A helical minibinder against ribosomal protein uL6

The target is uL6, a protein of the large ribosomal subunit, from Aquifex pyrophilus. Its sequence is: MSRLVKKPIPYPENVKVSYDEKEHKVTVEGPKGKLELNIHPDIKVTLNQQERWIKLDRPSDRSFHKAIHGTMAALIKNMIKGVTEGFTEILEIHGLGYRAQLKGNVLELHLGKSHPDIYPIPPDVKIEVKGNEIHIHGIDKQRVGQVAAEIRSFRKPDPYKGKGIRYKGEQLSSNPERLQVRSKEVR

The starting binder is a helical protein of 65 residues: DPSIDIMIELLNLIIENIKDEKKRKAAEEKLKEYAKSNPEEAAYYRKQFRIFLRRMKRILRRKKR

Backbone model:
Amino acid sequence: MSRLVKKPIPYPENVKVSYDEKEHKVTVEGPKGKLELNIHPDIKVTLNQQERWIKLDRPSDRSFHKAIHGTMAALIKNMIKGVTEGFTEILEIHGLGYRAQLKGNVLELHLGKSHPDIYPIPPDVKIEVKGNEIHIHGIDKQRVGQVAAEIRSFRKPDPYKGKGIRYKGEQLSSNPERLQVRSKEVR
Amino acid sequence: DPSIDIMIELLNLIIENIKDEKKRKAAEEKLKEYAKSNPEEAAYYRKQFRIFLRRMKRILRRKKR
């Protein structure tokens, strides 16, 4: 029903998109790498290589078909962005004596425990330590988010002082006066 | 702690040689020897080692396809 979901998804000149109808697999390749996505078989895929767009069509207006149609469209848009710009998650370490140190392909985390936590870095992301920030880069949005969550899980933030590892810009609500009034209507 | 630095070095060797089965397996055997010589560290990091090994197996399966 959304106009954006019914329109073709454009991709830039430096991205190559292909579709294997037998396997229902979209491949997106750009300067930073290549990603693949299996498309639900109910979704019709139309590809125009000359005009550089990919279009997804659902077979009905049932809620299931609306959901997978929107999801597949969002994933393809993320793949295009990932292979061109990439994705970054930034984590912040807060607490006296808390720090991260990159030792080759292993991230060492000093989080006030008797032994440091050790995170061997998967090859599909790149990690940089910049002061109290951990920068996680990759072309696959889901993978970047998963790695960030795994690192954060070593020491989730303390609600009172905020000690631990948090997402940059994450709001730690310790003041209930800041709760927002929510409307009954969505949107 | 010098014993943790040795463990980290061995983990780096495993990651760096993921595509070279001979070098990777040799480094894995050295990590097993490290664990026998450092039982407190081995016990402390047991969960992290299990997760790391599971992740490595998944990566190797993707490579073979």

The site spans strands, their adjoining loops and part of a helix. One stretch of the target runs from Lys103 through Gly104, Asn105 and Val106 to Glu108. Another, from His115 to Pro123, offers Ile118, Tyr119 and several prolines, and the helix adds Arg143, Glu150 and Phe154. Every residue numbered above 100 belongs to the target. All structures and binding outcomes here come from computation, not experiment.

The binder meets this surface with its first and third helices. Its starting sequence is the initial working design, against which mutations are compared until another design replaces it.

The first design has serine in place of Asn12, on the binder's first helix, and arginine in place of Ile51, on its third. Predicted affinity falls steeply. Asn12 hydrogen-bonds to the target backbone at Lys103 and Asn105 and rests against Gly104, while Ile51 has no lasting contact. Serine may be too short to bridge both backbone sites, but the mutant cannot be placed reliably on the target, so its contacts are unknown.

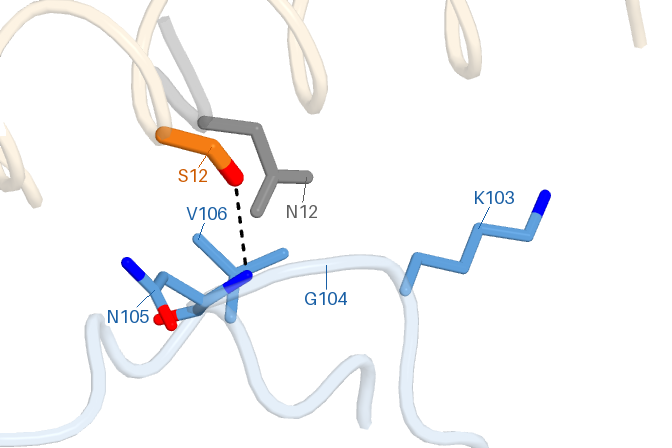
Serine in place of Asn12 near target Lys103 to Val106, with the old side chain gray, the new one orange and the target's residues blue. Throughout, dashed lines are the polar contacts of just the one model drawn; the text follows the consensus of the predictions, so the two can differ.

Valine in place of both Ile15 and Phe52 is predicted to weaken binding greatly. The original side chains converge on target Pro120 from different helices. Val15 keeps its contact with Asn105 but no longer reaches the proline, while Val52 touches Tyr119 and Pro120. Binder Met56 gains Pro122 and Pro123, and Met7 loses Ile118. Two smaller side chains probably cover this nonpolar patch less completely.

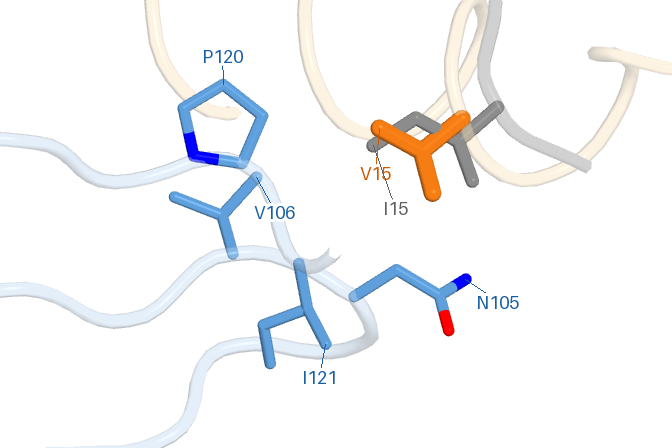
Valine in place of Ile15, with target Asn105 and Pro120.

With serine in place of Asn12 and methionine in place of Arg55, predicted affinity is lower. Ser12 hydrogen-bonds to target Asn105 but misses the Lys103 backbone. On the third helix, Arg55 lies against Tyr119 and Pro122, hydrogen-bonds to the Pro120 backbone and forms a salt bridge with Glu150. Methionine retains only the Pro122 contact, and binder Arg58 now sits near the like charge of Arg143. Polar links lost at either position could account for the decline.

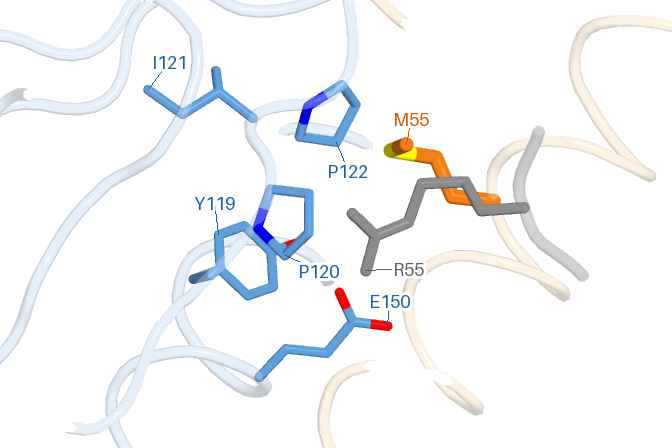
Methionine in place of Arg55, with target Tyr119, Pro120, Pro122 and Glu150.

A design with valine in place of Ile15 and arginine in place of Lys57 comes out behind in the prediction. Neither residue at position 57 engages the target steadily, whereas Val15 again loses Pro120, making it the likelier cause. The penalty is smaller than when valine also occupies position 52, which suggests that the Phe52 ring makes its own contribution.

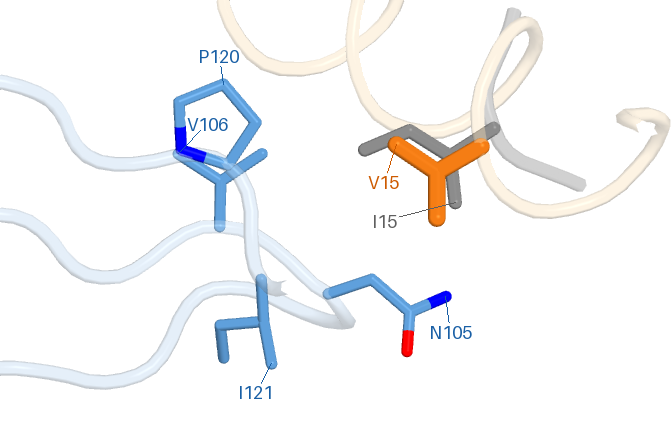
Valine in place of Ile15, beside target Asn105, Val106, Pro120 and Ile121.

When valine in place of Ile15 accompanies methionine in place of Arg55, the design is predicted to bind more weakly. Val15 touches only target Asn105. Met55 lies against Pro120 and Pro122, but cannot reproduce the arginine's salt bridge or backbone hydrogen bond. Binder Arg58 and Arg62 both come near target Arg143, possibly adding repulsion.

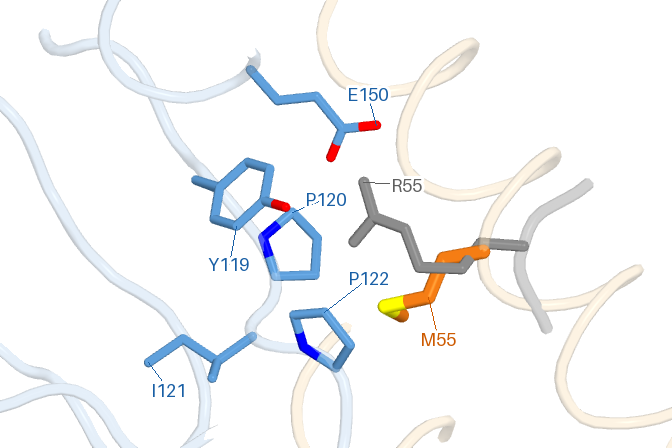
Methionine in place of Arg55, alongside target Tyr119 to Pro122 and Glu150.

The next design puts tryptophan in place of Asp5 and glutamate in place of Ile15, both on the first helix. Predicted affinity is far lower, and no dependable arrangement of the complex emerges. Tryptophan cannot make the salt bridge that Asp5 forms with target Lys103, and glutamate brings a charge to a position that had covered nonpolar Pro120. Either could be costly.

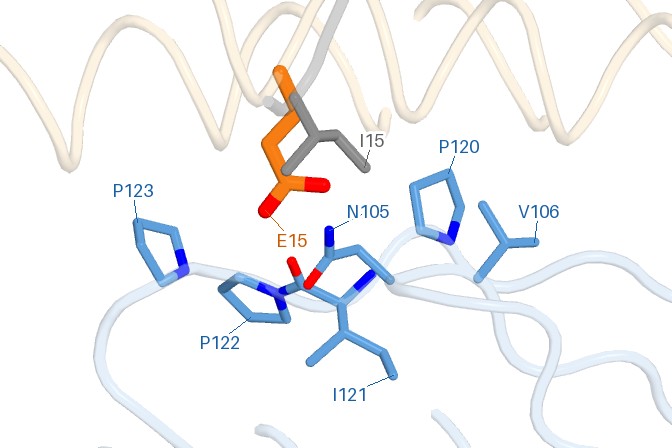
Glutamate in place of Ile15, overlaid on the working design's pose near target Asn105 and Pro120.

Arginine in place of Asn12, together with lysine in place of Arg55, is predicted to weaken binding severely. The binder's position becomes uncertain, so only the old contacts offer clues. Arginine is much longer than the amide that fits against the target loop at Gly104. Lysine preserves the charge facing Glu150, but may be less able than arginine's broad guanidinium group to engage the Pro120 backbone as well.

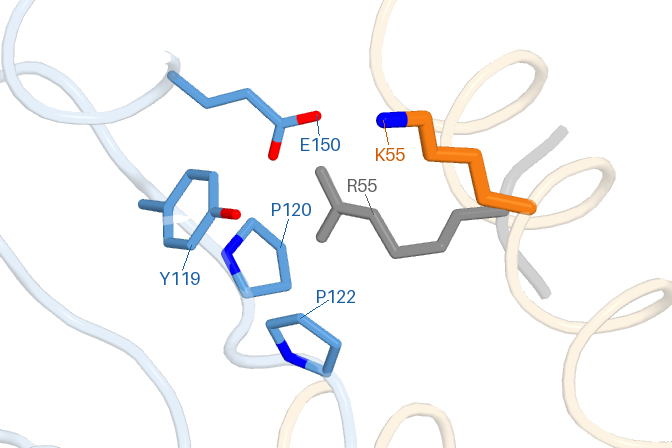
Lysine in place of Arg55, overlaid on the working design's pose near target Pro120 and Glu150.

With aspartate in place of Asn12 and leucine in place of Arg55, predicted affinity falls sharply. Asp12 still touches target Gly104 and hydrogen-bonds to Asn105, but loses the Lys103 backbone, plausibly because a carboxylate lacks the amide's hydrogen-bond donor. Leu55 keeps only Pro122, and binder Arg58 again approaches Arg143. Both helices thus give up polar links, and their shares of the loss cannot be separated.

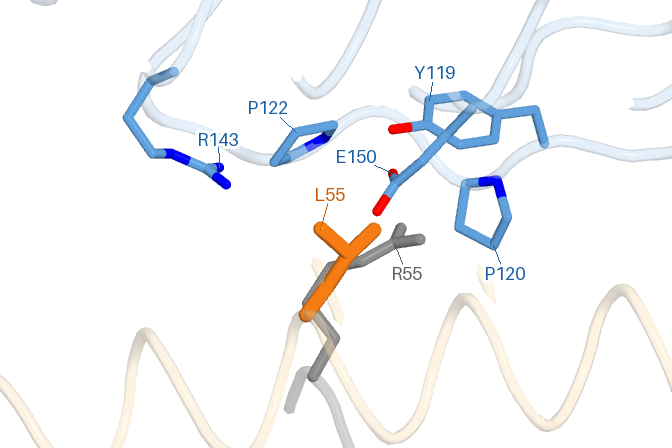
Leucine in place of Arg55, with target Pro122, Arg143 and Glu150.

A design carrying isoleucine in place of Met7 and glutamine in place of Ile8 comes out far behind in the prediction, with no trustworthy bound geometry. Both original residues touch target Ile118, and Ile8 also lies against Val106 and Lys103. A polar amide probably suits this largely hydrophobic patch poorly, although the branched replacement for flexible Met7 may matter too.

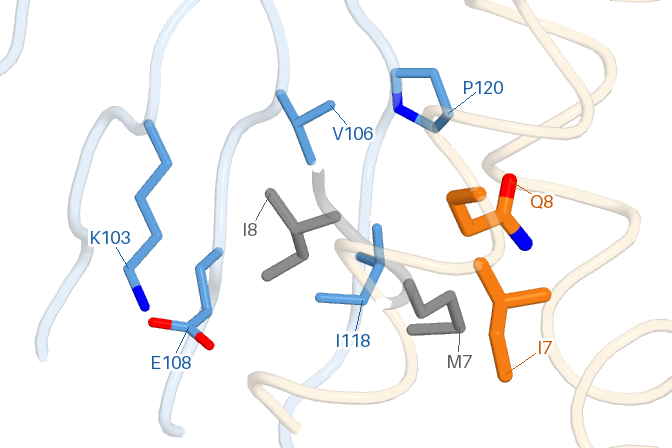
Isoleucine in place of Met7 and glutamine in place of Ile8, overlaid on the working design's pose near target Val106 and Ile118.

Methionine in place of Ile8 is then paired with valine in place of Ile59, and predicted affinity is much lower. Met8 keeps target Val106 and Ile118 but trades Lys103 for Glu108. Val59, late in the third helix, still touches Pro123, and binder Asn12 and Arg55 even add contacts with Asn105 and Glu150, respectively. These changes do not readily explain so large a loss.

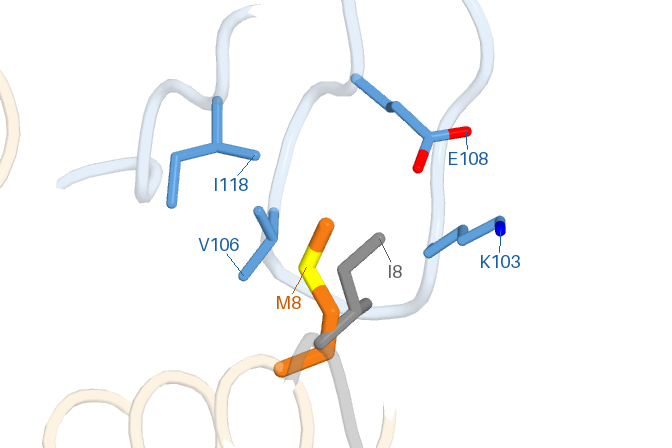
Methionine in place of Ile8, with target Lys103, Val106, Glu108 and Ile118.

With arginine in place of Ile4 and leucine in place of Arg55, the binder is predicted to bind far more weakly, and its placement is unresolved. Ile4, near the start of the first helix, normally rests on target Pro116, whose ring offers no partner for a charge. Leucine meanwhile cannot supply the polar interactions of Arg55, so both mutations may contribute.

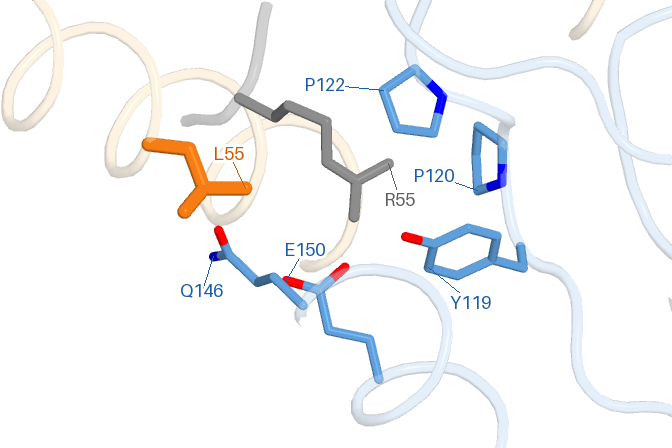
Leucine in place of Arg55, overlaid on the working design's pose near target Tyr119, Pro122 and Glu150.

Another design has lysine in place of Ile4 and tyrosine in place of Met7. Predicted affinity falls a long way, and the complex is too uncertain to assign new contacts. The old ones, with target Pro116 and Ile118, are nonpolar, and a charged amine and a bulky phenol may each disturb them. The starting sequence remains the working design.

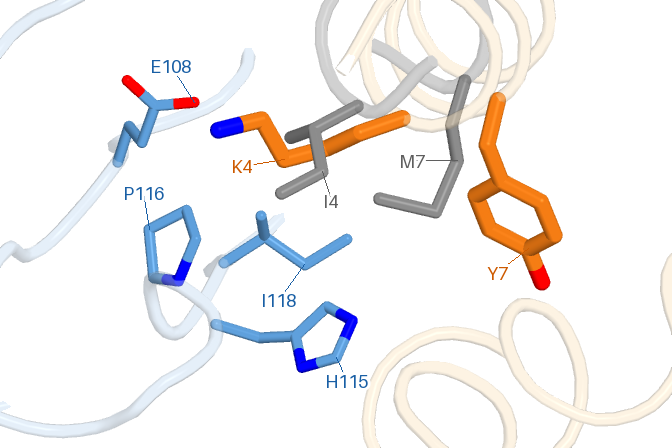
Lysine in place of Ile4 and tyrosine in place of Met7, with target His115, Pro116 and Ile118.

Arginine in place of Ile51, combined with methionine in place of Arg55, is predicted to strengthen binding. Where Ile51 had no steady partner, Arg51 lies against target Tyr119, and one helical turn along, Met55 covers Pro120 and Pro122. Binder Gln48 gains packing against Ile118, although Ile15 loses Pro120, the Glu150 salt bridge disappears and Arg58 nears Arg143. Each mutation has appeared with other partners in designs of lower predicted affinity, so the benefit may depend on the pairing, with Arg51 taking over the tyrosine contact that position 55 gives up. This becomes the working design, and both mutations are carried forward.

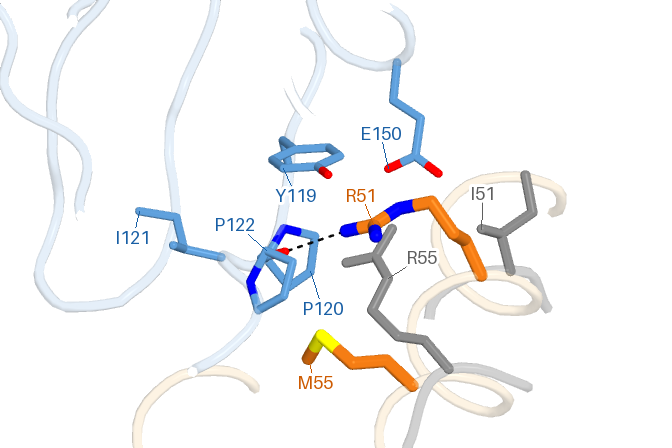
Arginine in place of Ile51 and methionine in place of Arg55, with target Tyr119, Pro120, Pro122 and Glu150.

On this background, a design with glutamate in place of Asp5 and serine in place of Asn12 comes out far behind in the prediction. Glu5 preserves both the salt bridge with target Lys103 and the proximity to negatively charged Glu108. Ser12 concentrates its hydrogen bonds on Asn105 and loses the Lys103 backbone, while binder Arg51 loses Tyr119. The contacts point more toward position 12, though they do not isolate it.

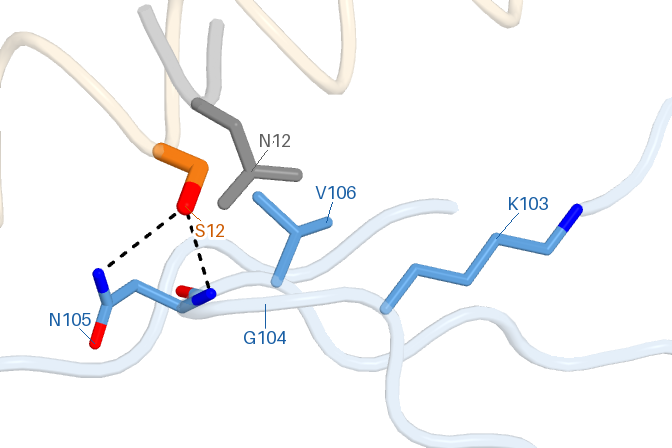
Serine in place of Asn12, with target Lys103, Gly104 and Asn105.

Phenylalanine in place of Ile8 and glutamine in place of Glu16, both on the first helix, are together predicted to weaken binding greatly. In the working design, Ile8 sits among target Lys103, Val106, Glu108 and Ile118, whereas Glu16 hardly reaches Asn105. A rigid aromatic ring may be too large for the space that isoleucine fills, but the mutant yields no reliable complex in which to check this.

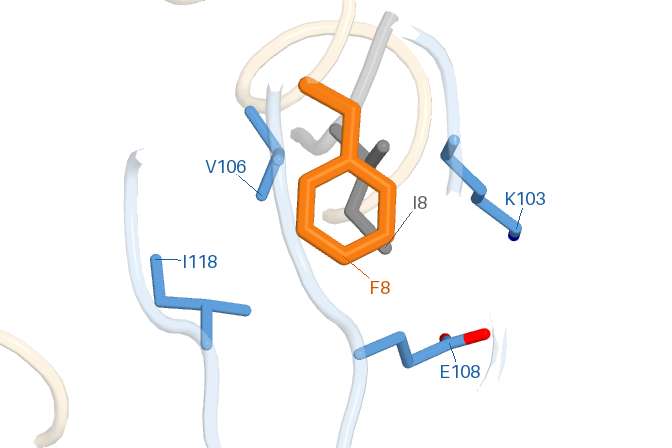
Phenylalanine in place of Ile8, with target Lys103, Val106, Glu108 and Ile118.

With tyrosine in place of Asp5 and valine in place of Glu16, predicted affinity is lower. Position 16 only grazes target Asn105 before and after. Tyr5 merely brushes Lys103, and binder Tyr45 loses its contact with His115. Giving up the salt bridge probably outweighs any relief from removing an acid near Glu108.

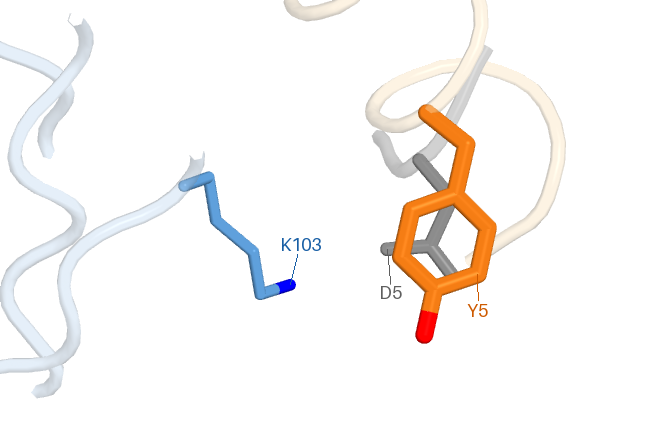
Tyrosine in place of Asp5, with target Lys103.

A design with arginine in place of Ile6, on the first helix, and glutamine in place of Arg65, at the end of the chain, is predicted to bind more tightly. Neither position has a lasting contact with the target before or after, so the contacts do not explain the gain. An indirect effect on the binder's fold or charge distribution is possible, and neither mutation can be credited alone. Both join Arg51 and Met55 in the working design.

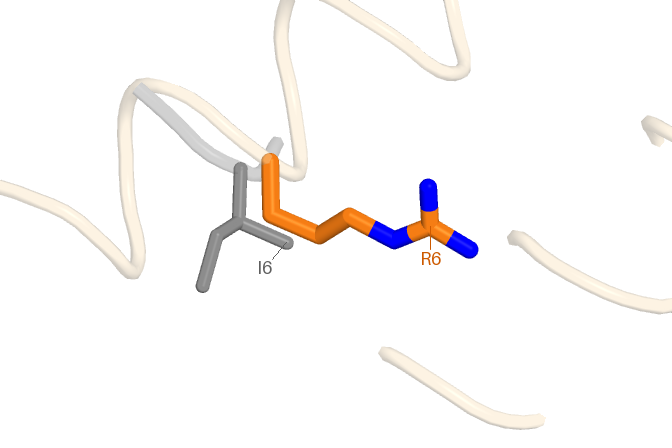
Arginine in place of Ile6, with no target residue near enough to be drawn.

With arginine in place of Glu16 and tyrosine in place of Phe52, predicted affinity falls steeply. Arg16 gives up the faint contact with target Asn105, while Tyr52 still rests on Pro120. Elsewhere, binder Glu41, Tyr44 and Met56 gain contacts with His115, Asp117 and Pro123, respectively, and Asp5 is no longer close to Glu108, but Asn12 loses its hydrogen bond to the Lys103 backbone. The added hydroxyl may shift how the helices sit, though a role for Arg16 cannot be excluded. Neither mutation is kept.

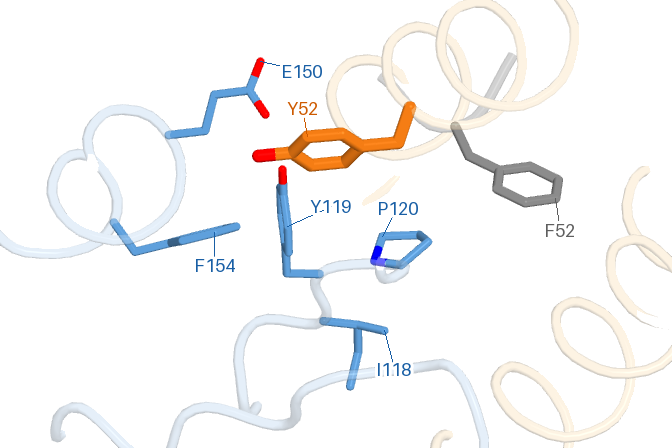
Tyrosine in place of Phe52, with target Ile118, Tyr119, Pro120, Glu150 and Phe154.

The best design overall therefore has arginine in place of Ile6 and Ile51, methionine in place of Arg55 and glutamine in place of Arg65. Its predicted affinity is far higher than that of the starting binder, and its interface is modelled with confidence. Its sequence is: DPSIDRMIELLNLIIENIKDEKKRKAAEEKLKEYAKSNPEEAAYYRKQFRRFLRMMKRILRRKKQ

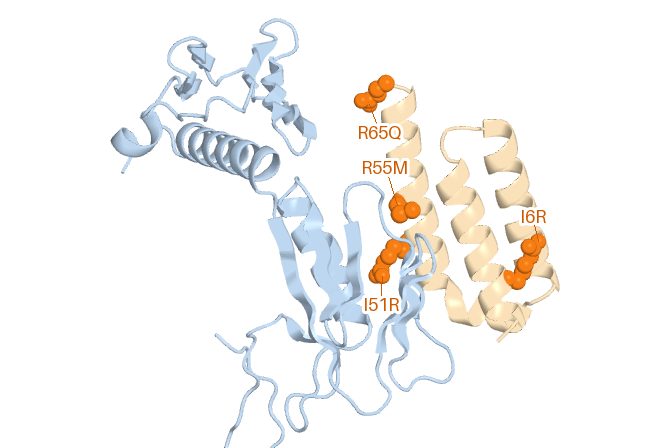
The whole final complex, with the target pale blue, the binder pale orange and the mutated side chains Arg6, Arg51, Met55 and Gln65 as orange spheres.

On the binder's first helix, the predictions favor nonpolar side chains of closely matched size: Ile4 against target His115 and Pro116, Met7 against Ile118, Ile8 among Lys103, Val106 and Ile118, and Ile15 beside Asn105. They also favor two polar anchors, an acid at position 5 to pair with Lys103 and asparagine at position 12 to bridge the backbone of Lys103 and Asn105.

On the third helix, they favor phenylalanine at position 52 over target Pro120, and the pairing of Arg51 against Tyr119 with Met55 against Pro122. Ile59 covers Pro123, while Tyr44, Tyr45 and Gln48 between them engage His115, Pro116, Ile118 and Phe154, although no alternatives to these three are tested. Away from the interface, Arg6 and Gln65 are favored as a pair.

The predictions argue against a positive charge at position 4, an aromatic ring at 5, a polar, longer or bulkier residue at 8, a smaller or charged one at 15, and the replacements tried for Met7, Asn12 and Phe52. They also disfavor removing Arg55 without supplying Arg51. Because every design changes two residues at once, each preference at a single position remains an inference.